Student: The target is a DUF4224 domain-containing protein from an unclassified Hydrogenophaga: MTAGGFLDKDDLHRLTGAARANAQEAWLKAEGIPCKRQGTGVLVLWTHVHAWVEGRPTVSFVEPDFTSLERVRA

The starting binder is a nanobody, numbered sequentially rather than by an antibody scheme: QVQLVESGGGLVQVGGSLRLSCVVSGSISGILFVGWYRQAPGKRREMVADIILGDRKNYAGSVKGRFTISRDNAKKTSYLQMNNVKPEDTGVYYCRLKNTRVYWGQGTQVTVSS

The two are predicted to dock like this:
């Protein structure tokens, strides 16, 4: 099992059904899979995809990801 | 509606082989994940093998080198080839499919005898 690393372009297309970064990001967020825009693409870790497949939590419980900008979103 | 039907379970001697099949019926698209899980009495259901996106295959450490997962998209069927089976392989084997939704079969019993 390859636990580390990011999905490549083909993996992202197969996973999301979309080729464009905006559509990929929207799909991933709707599914609750952590992702990050970088340049013209989207970064997704295999560890998070595996968690999503298994129905396990995909985000850290140690510190919620929203701590840096949560005032703006609330 | 979508149904998953496992078959091929039964009694097998230690060291023997058995091939499980999981046939998908009904309308389903965008299958991203095909997997086999098992549950022994008194234990949690555990992953045995899966195929994720394309042909990325993963195996539980306890079955590596003995079990092989495969699929035939034209037949909408997943297979688990079990070789050199051990007593600890006894349990109910379930197939699982995932797109944005999760689908489970009802399971098929595998019993490894002396």
């Amino acid at each position: 099992m390859t636990a580390g690393g990011f999905l490549d372009k083909d993996d992202l297309h197969r996973l999301t059904g979309a080729a464009r970064a905006n559509a990929q990001e929207a799909w991933l967020k709707a599914e609750g899979i952590p992702c990050k825009r970088q340049g013209t693409g989207v970064l997704v870790l295999w560890t998070h995809v595996h968690a999503w497949v298994e129905g396990r939590p995909t985000v850290s419980f140690v510190e919620p990801d929203f701590t840096s900008l949560e005032r703006v979103r609330a | 509606q979508v149904q998953l039907v496992e078959s091929g379970g039964g009694l097998v001697q230690v060291g023997g082989s058995l091939r499980l099949s999981c046939v998908v019926s009904g309308s389903i698209s965008g299958i991203l994940f095909v997997g086999w899980y098992r549950q022994a009495p008194g234990k949690r259901r555990e992953m045995v093998a899966d195929i994720i996106l394309g042909d990325r295959k993963n195996y539980a450490g306890s079955v590596k080198g003995r079990f092989t997962i495969s699929r035939d998209n034209a037949k909408k069927t997943s297979y688990l080839q079990m070789n050199n089976v051990k007593p600890e392989d006894t349990g109910v084997y379930y197939c699982r499919l995932k797109n944005t939704r999760v689908y489970w079969g009802q399971g098929t019993q595998v019993t490894v005898s002396s």

Where do they meet?

Tutor: On the target's helices, where Leu15, Trp27, Trp46, Trp52 and Val53 offer nonpolar surface among Asp11, Arg14, Glu31, His50 and Glu54. All structures and outcomes here are computed, not measured.

Student: In the binder's CDR3, Asn99 only grazes target Trp52. How does Asn99Val rank against the parent sequence in predicted binding?

Tutor: Far below it, with no reliable pose. So slight a contact doesn't explain that; perhaps the loop's shape depends on asparagine.

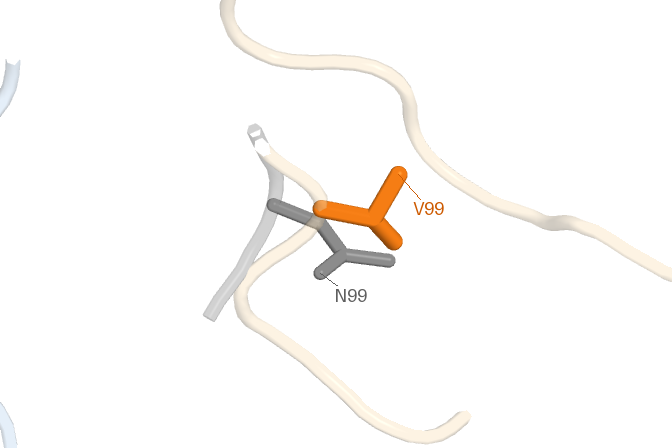
Asn99Val on the parent's pose, old side chain gray and new orange, with no target residue (blue in these close-ups) near enough to draw. Only one of the repeated predictions is pictured each time, with dashes for its possible hydrogen bonds; a bond that most other predictions lack is treated as absent in the text.

Student: Leu53 in CDR2 rests against target Asp11, Arg14, Leu15 and Trp46. Is Leu53Ile a predicted gain in binding?

Tutor: No, a loss. Isoleucine keeps the other contacts but misses Arg14, although binder Ile52 picks up target Val53. Branching closer to the backbone probably suits this spot less well.

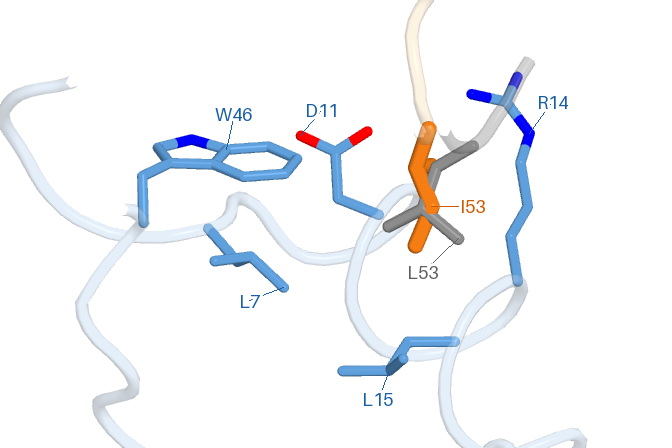
Leu53Ile with target Asp11, Arg14, Leu15 and Trp46.

Student: Leu32 in CDR1 lies against target Leu15 and Trp52. Should I expect Leu32Ile to boost binding?

Tutor: Yes, a boost is predicted, and this becomes the parent sequence. Isoleucine touches the same nonpolar residues, so the contacts don't explain the gain.

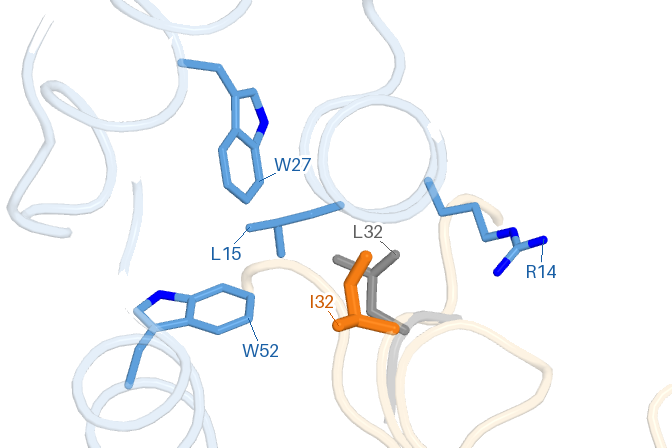
Leu32Ile with target Arg14, Leu15, Trp27 and Trp52.

Student: Thr100 in CDR3 touches target Trp27 and Glu31. Is predicted binding lower or higher after Thr100Ser?

Tutor: Lower. Serine makes no lasting contact, the pose moves, and binder Ile32 loses target Leu15. A new salt bridge from binder Arg56 to target Asp8 doesn't make up for it. Threonine's methyl group likely helps seat the loop.

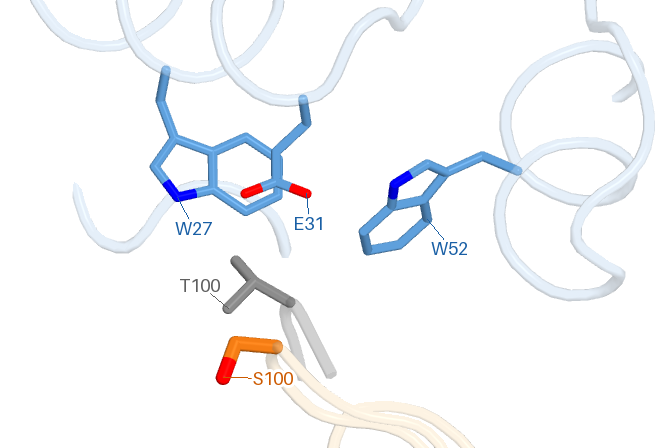
Thr100Ser with target Trp27, Glu31 and Trp52.

Student: Phe33 in CDR1 leans on target Val53. Will Phe33Gln let the binder engage more strongly?

Tutor: Yes, more strongly in the prediction, so the edit is kept. Glutamine still touches Val53, and the binder resettles, its Ile52 trading target His50 for Val53. A slimmer, flexible side chain may leave room for that arrangement.

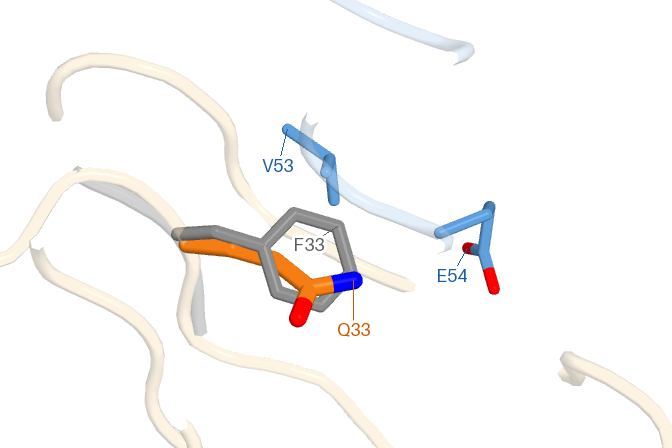
Phe33Gln with target Val53 and Glu54.

Student: Binder Leu53 now also makes a backbone hydrogen bond to target Arg14, while touching it, Asp11, Leu15 and Trp46. Where does Leu53Asn rank?

Tutor: Far below the parent sequence in predicted binding, without a dependable pose. Asparagine is close to leucine in size, but its polar amide is probably a poor cover for Leu15 and Trp46.

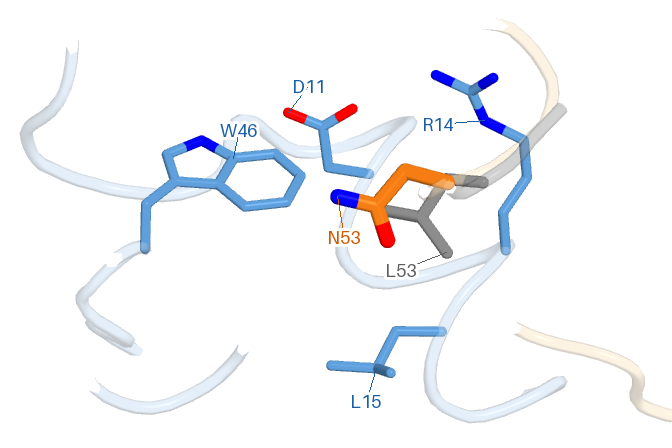
Leu53Asn on the parent's pose, with target Asp11, Arg14, Leu15 and Trp46.

Student: Lys57 in CDR2 has no lasting contact with the target. Does Lys57Tyr count as a gain-of-binding variant?

Tutor: Yes, it is predicted to gain binding and is carried forward. Tyrosine makes no lasting contact either, so any effect is presumably indirect, perhaps through loop shape or the removed charge.

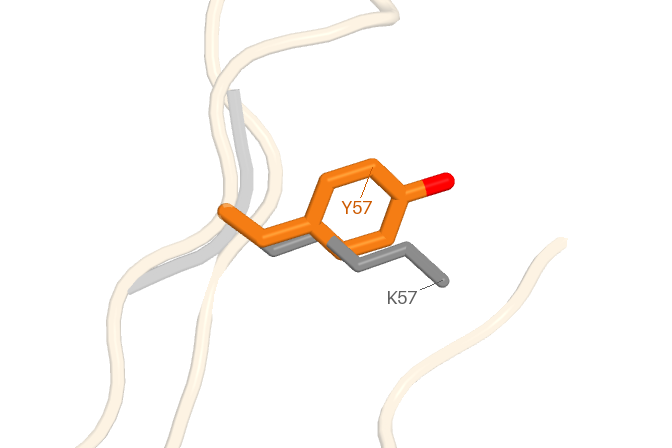
Lys57Tyr, with the earlier binder laid onto the new pose and no target residue near enough to draw.

Student: Binder Ile32 sits against target Leu15 and Trp52. Should I expect a boost from Ile32Phe?

Tutor: No, expect a steep decline, with no convincing pose. Phenylalanine is hydrophobic too, so the likely trouble is a rigid ring too bulky for the space.

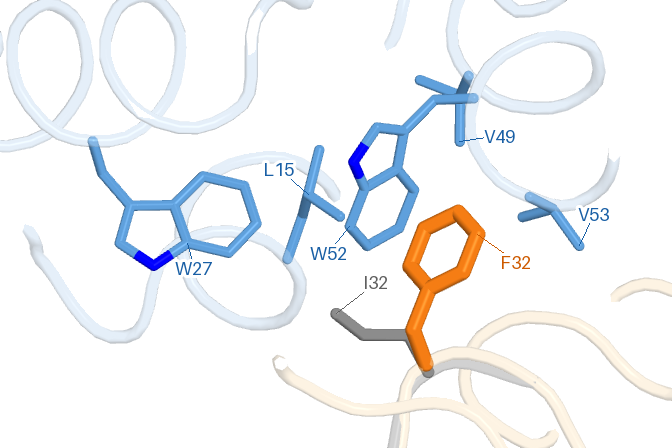
Ile32Phe on the parent's pose, with target Leu15, Trp27, Val49, Trp52 and Val53.

Student: The binder's Arg56, in CDR2, lies along target Trp46. Is predicted binding lower or higher after Arg56Lys?

Tutor: Neither; it is essentially the same, so arginine stays. In a shifted pose, lysine keeps Trp46 and forms a salt bridge with target Asp11, but also sits near the positive target Arg14. Attraction and repulsion may cancel.

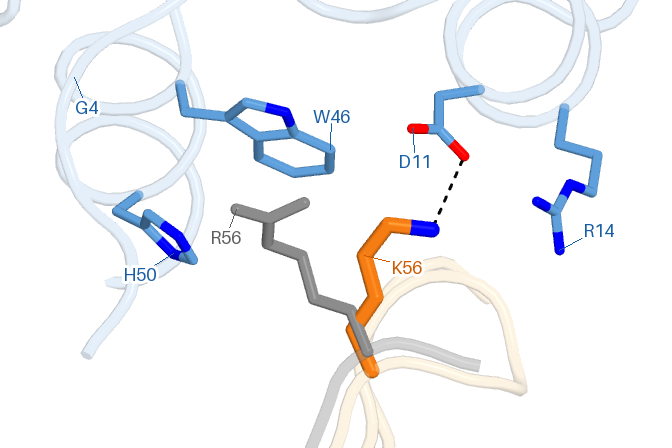
Arg56Lys with target Asp11, Arg14, Trp46 and His50.

Student: Val102 in CDR3 holds no steady contact with the target. Will Val102Thr strengthen engagement?

Tutor: No, the binder is predicted to engage about as strongly, and valine stays. Threonine has a similar shape, and its hydroxyl finds no regular partner on the target.

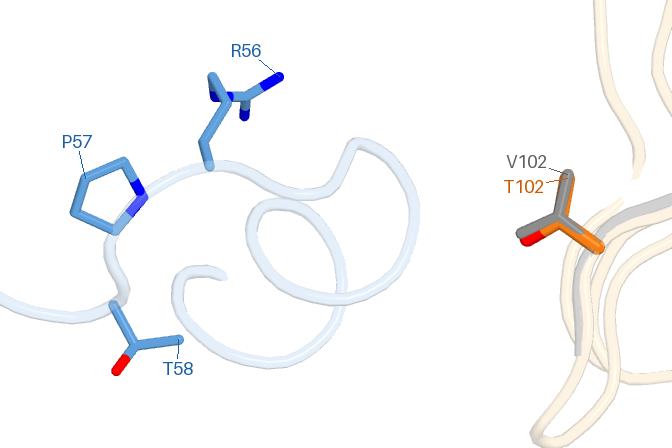
Val102Thr with target Arg56, Pro57 and Thr58.

Student: And how does Val102Ala, trimming that same side chain, rank?

Tutor: Level with the parent sequence in predicted binding, so it isn't adopted. Alanine also forms no lasting contact, which suggests valine's bulk adds little to the interface.

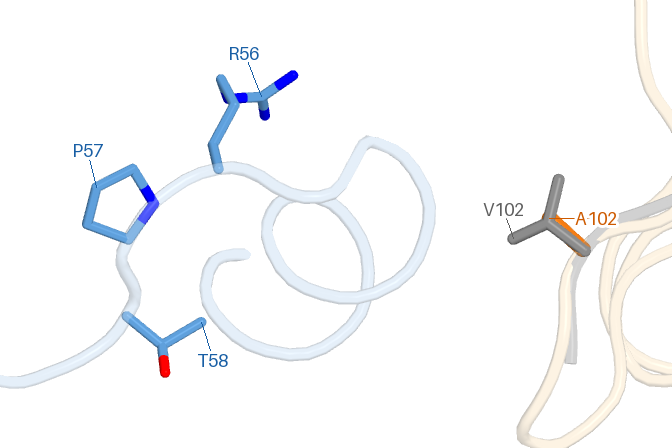
Val102Ala with target Arg56, Pro57 and Thr58.

Student: Ile32Leu restores the binder's original residue where isoleucine touches target Leu15 and Trp52. Is that a gain?

Tutor: No, it is predicted to be neutral, and isoleucine stays. Leucine keeps those contacts and adds target Trp27, while binder Ile52 loses target Val53. Isoleucine's earlier advantage doesn't reappear now that Gln33 and Tyr57 are present, so it may depend on context.

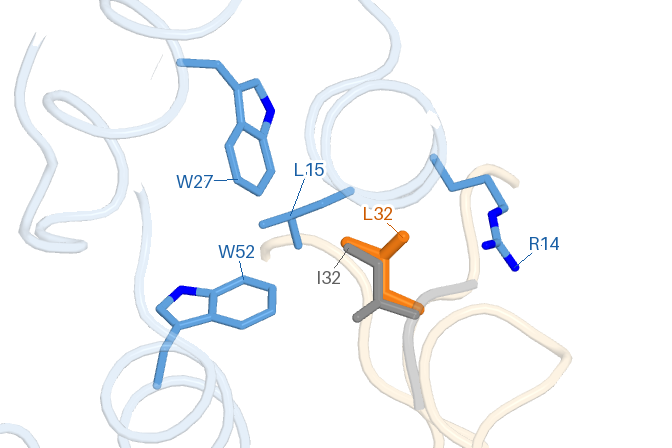
Ile32Leu with target Arg14, Leu15, Trp27 and Trp52.

Student: Gln33Phe is another reversal, at the binder residue touching target Val53. Should I expect a boost?

Tutor: No, expect a decline. Phenylalanine still reaches Val53, but the pose moves and binder Ile52 loses its own contact with that valine. This fits the idea that the ring hinders its neighbors' packing.

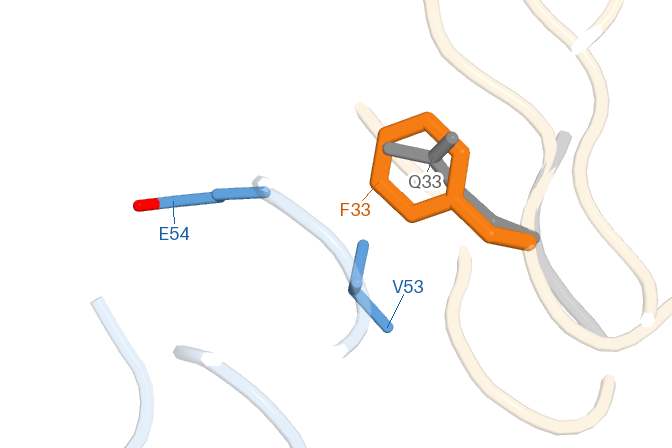
Gln33Phe with target Val53 and Glu54.

Student: Back to binder Asn99, which just brushes target Trp52. Is predicted binding lower or higher with Asn99Leu?

Tutor: Lower, though the drop is smaller than valine's was. Leucine also only skims Trp52, so the contacts offer no explanation. With both nonpolar replacements losing ground, asparagine may be supporting the loop itself.

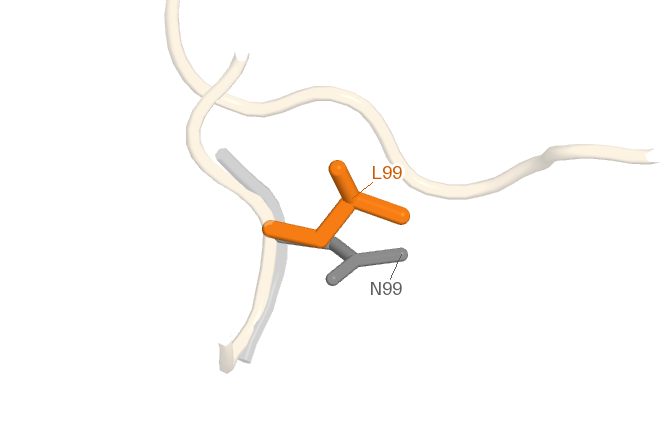
Asn99Leu, with no target residue near enough to draw.

Student: Will Leu53Asp let the binder engage more strongly? The leucine contacts target Asp11, Arg14, Leu15 and Trp46, with that backbone hydrogen bond to Arg14.

Tutor: No, far less strongly by prediction, and no trustworthy pose emerges. Arg14 might seem a partner for aspartate, but the charge would also lie near Asp11 and against nonpolar surface. Since neutral asparagine fares badly too, lost hydrophobic packing is the likelier shared cause.

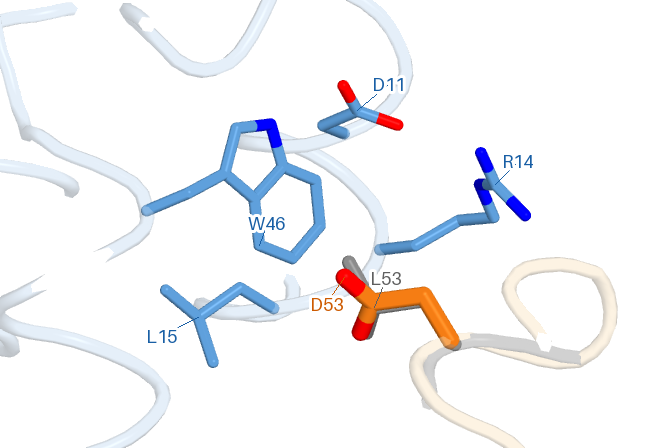
Leu53Asp on the parent's pose, with target Asp11, Arg14, Leu15 and Trp46.

Student: Tyr103 in CDR3 makes no consistent target contact. How does Tyr103Phe rank?

Tutor: Level with the parent sequence in predicted binding, so tyrosine remains. The pose moves, but phenylalanine gains no lasting contact. The hydroxyl seems to matter little.

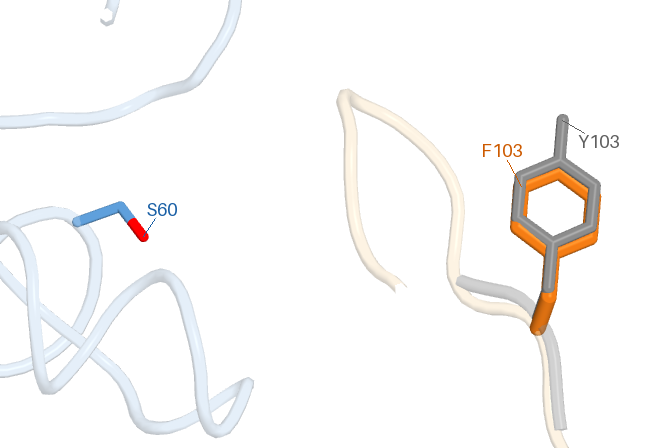
Tyr103Phe with target Ser60.

Student: Is Gln33Tyr, again where the binder meets target Val53, a gain-of-binding variant?

Tutor: No, it is predicted to lose binding. Tyrosine touches Val53, but the pose shifts and the binder's framework Tyr37 loses its hydrogen bond and packing with target Glu54. Binder Asp50 also moves away from Glu54, yet easing that repulsion apparently isn't enough. Like phenylalanine, this ring seems to disturb contacts around it.

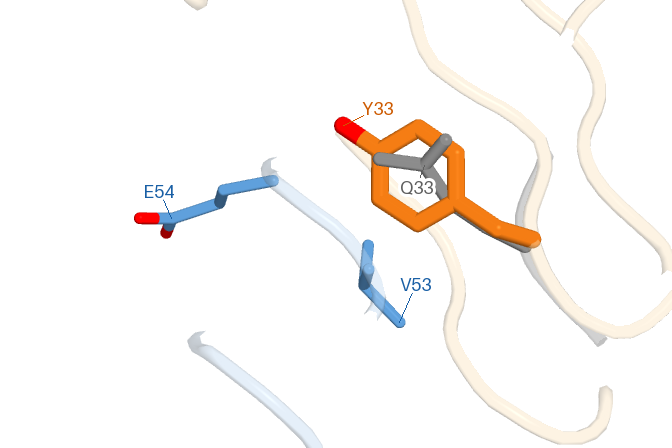
Gln33Tyr with target Val53 and Glu54.

Student: Should I expect a boost from Ile32Asp, replacing the binder's contact with target Leu15 and Trp52?

Tutor: No, a large decline is predicted, with no credible pose. A carboxylate there would probably have to shed water without finding a charged partner on those nonpolar side chains.

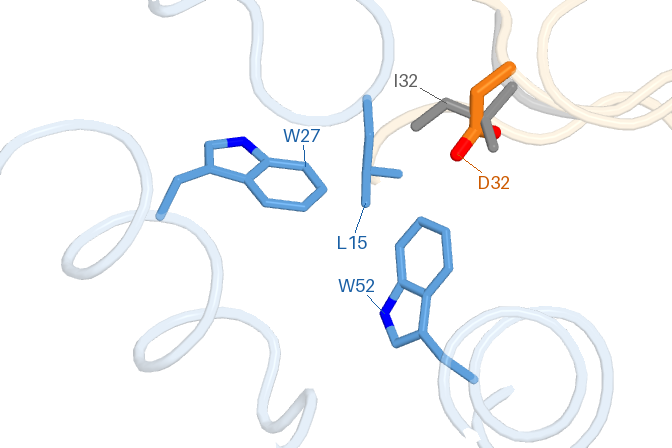
Ile32Asp on the parent's pose, with target Leu15, Trp27 and Trp52.

Student: Which design comes out best overall?

Tutor: The one carrying Leu32Ile, Phe33Gln and Lys57Tyr. It is predicted to bind far better than the starting nanobody, and its interface is modelled with confidence: QVQLVESGGGLVQVGGSLRLSCVVSGSISGIIQVGWYRQAPGKRREMVADIILGDRYNYAGSVKGRFTISRDNAKKTSYLQMNNVKPEDTGVYYCRLKNTRVYWGQGTQVTVSS

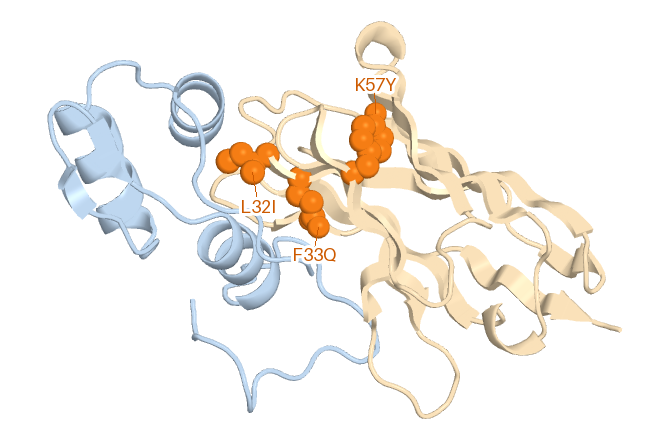
The whole final complex, target pale blue and binder pale orange, with side chains that differ from the start as orange spheres.

Student: So what does this target want from a binder?

Tutor: The predictions favor closely fitting aliphatic side chains on its nonpolar surface. Binder position 53 prefers leucine, against target Leu15 and Trp46 and beside Asp11 and Arg14. Position 32 takes isoleucine or leucine against target Leu15 and Trp52. Glutamine suits position 33, by target Val53, and threonine suits position 100, by target Trp27 and Glu31. Asn99 and Tyr57 are favored for reasons the contacts don't reveal, while position 56 accepts arginine or lysine, and 102 and 103 tolerate the edits tried.

Other modelled contacts go untested by edits. Binder Tyr37 hydrogen-bonds to target Glu54, binder Asp55 pairs with target Arg14, and binder Arg96 bonds to the backbone of target Val53. Binder Ile52 and Lys98 also pack against that valine.

The predictions argue against aspartate or phenylalanine at binder position 32, aromatic rings at 33, asparagine, aspartate or even isoleucine at 53, valine or leucine at 99, and serine at 100.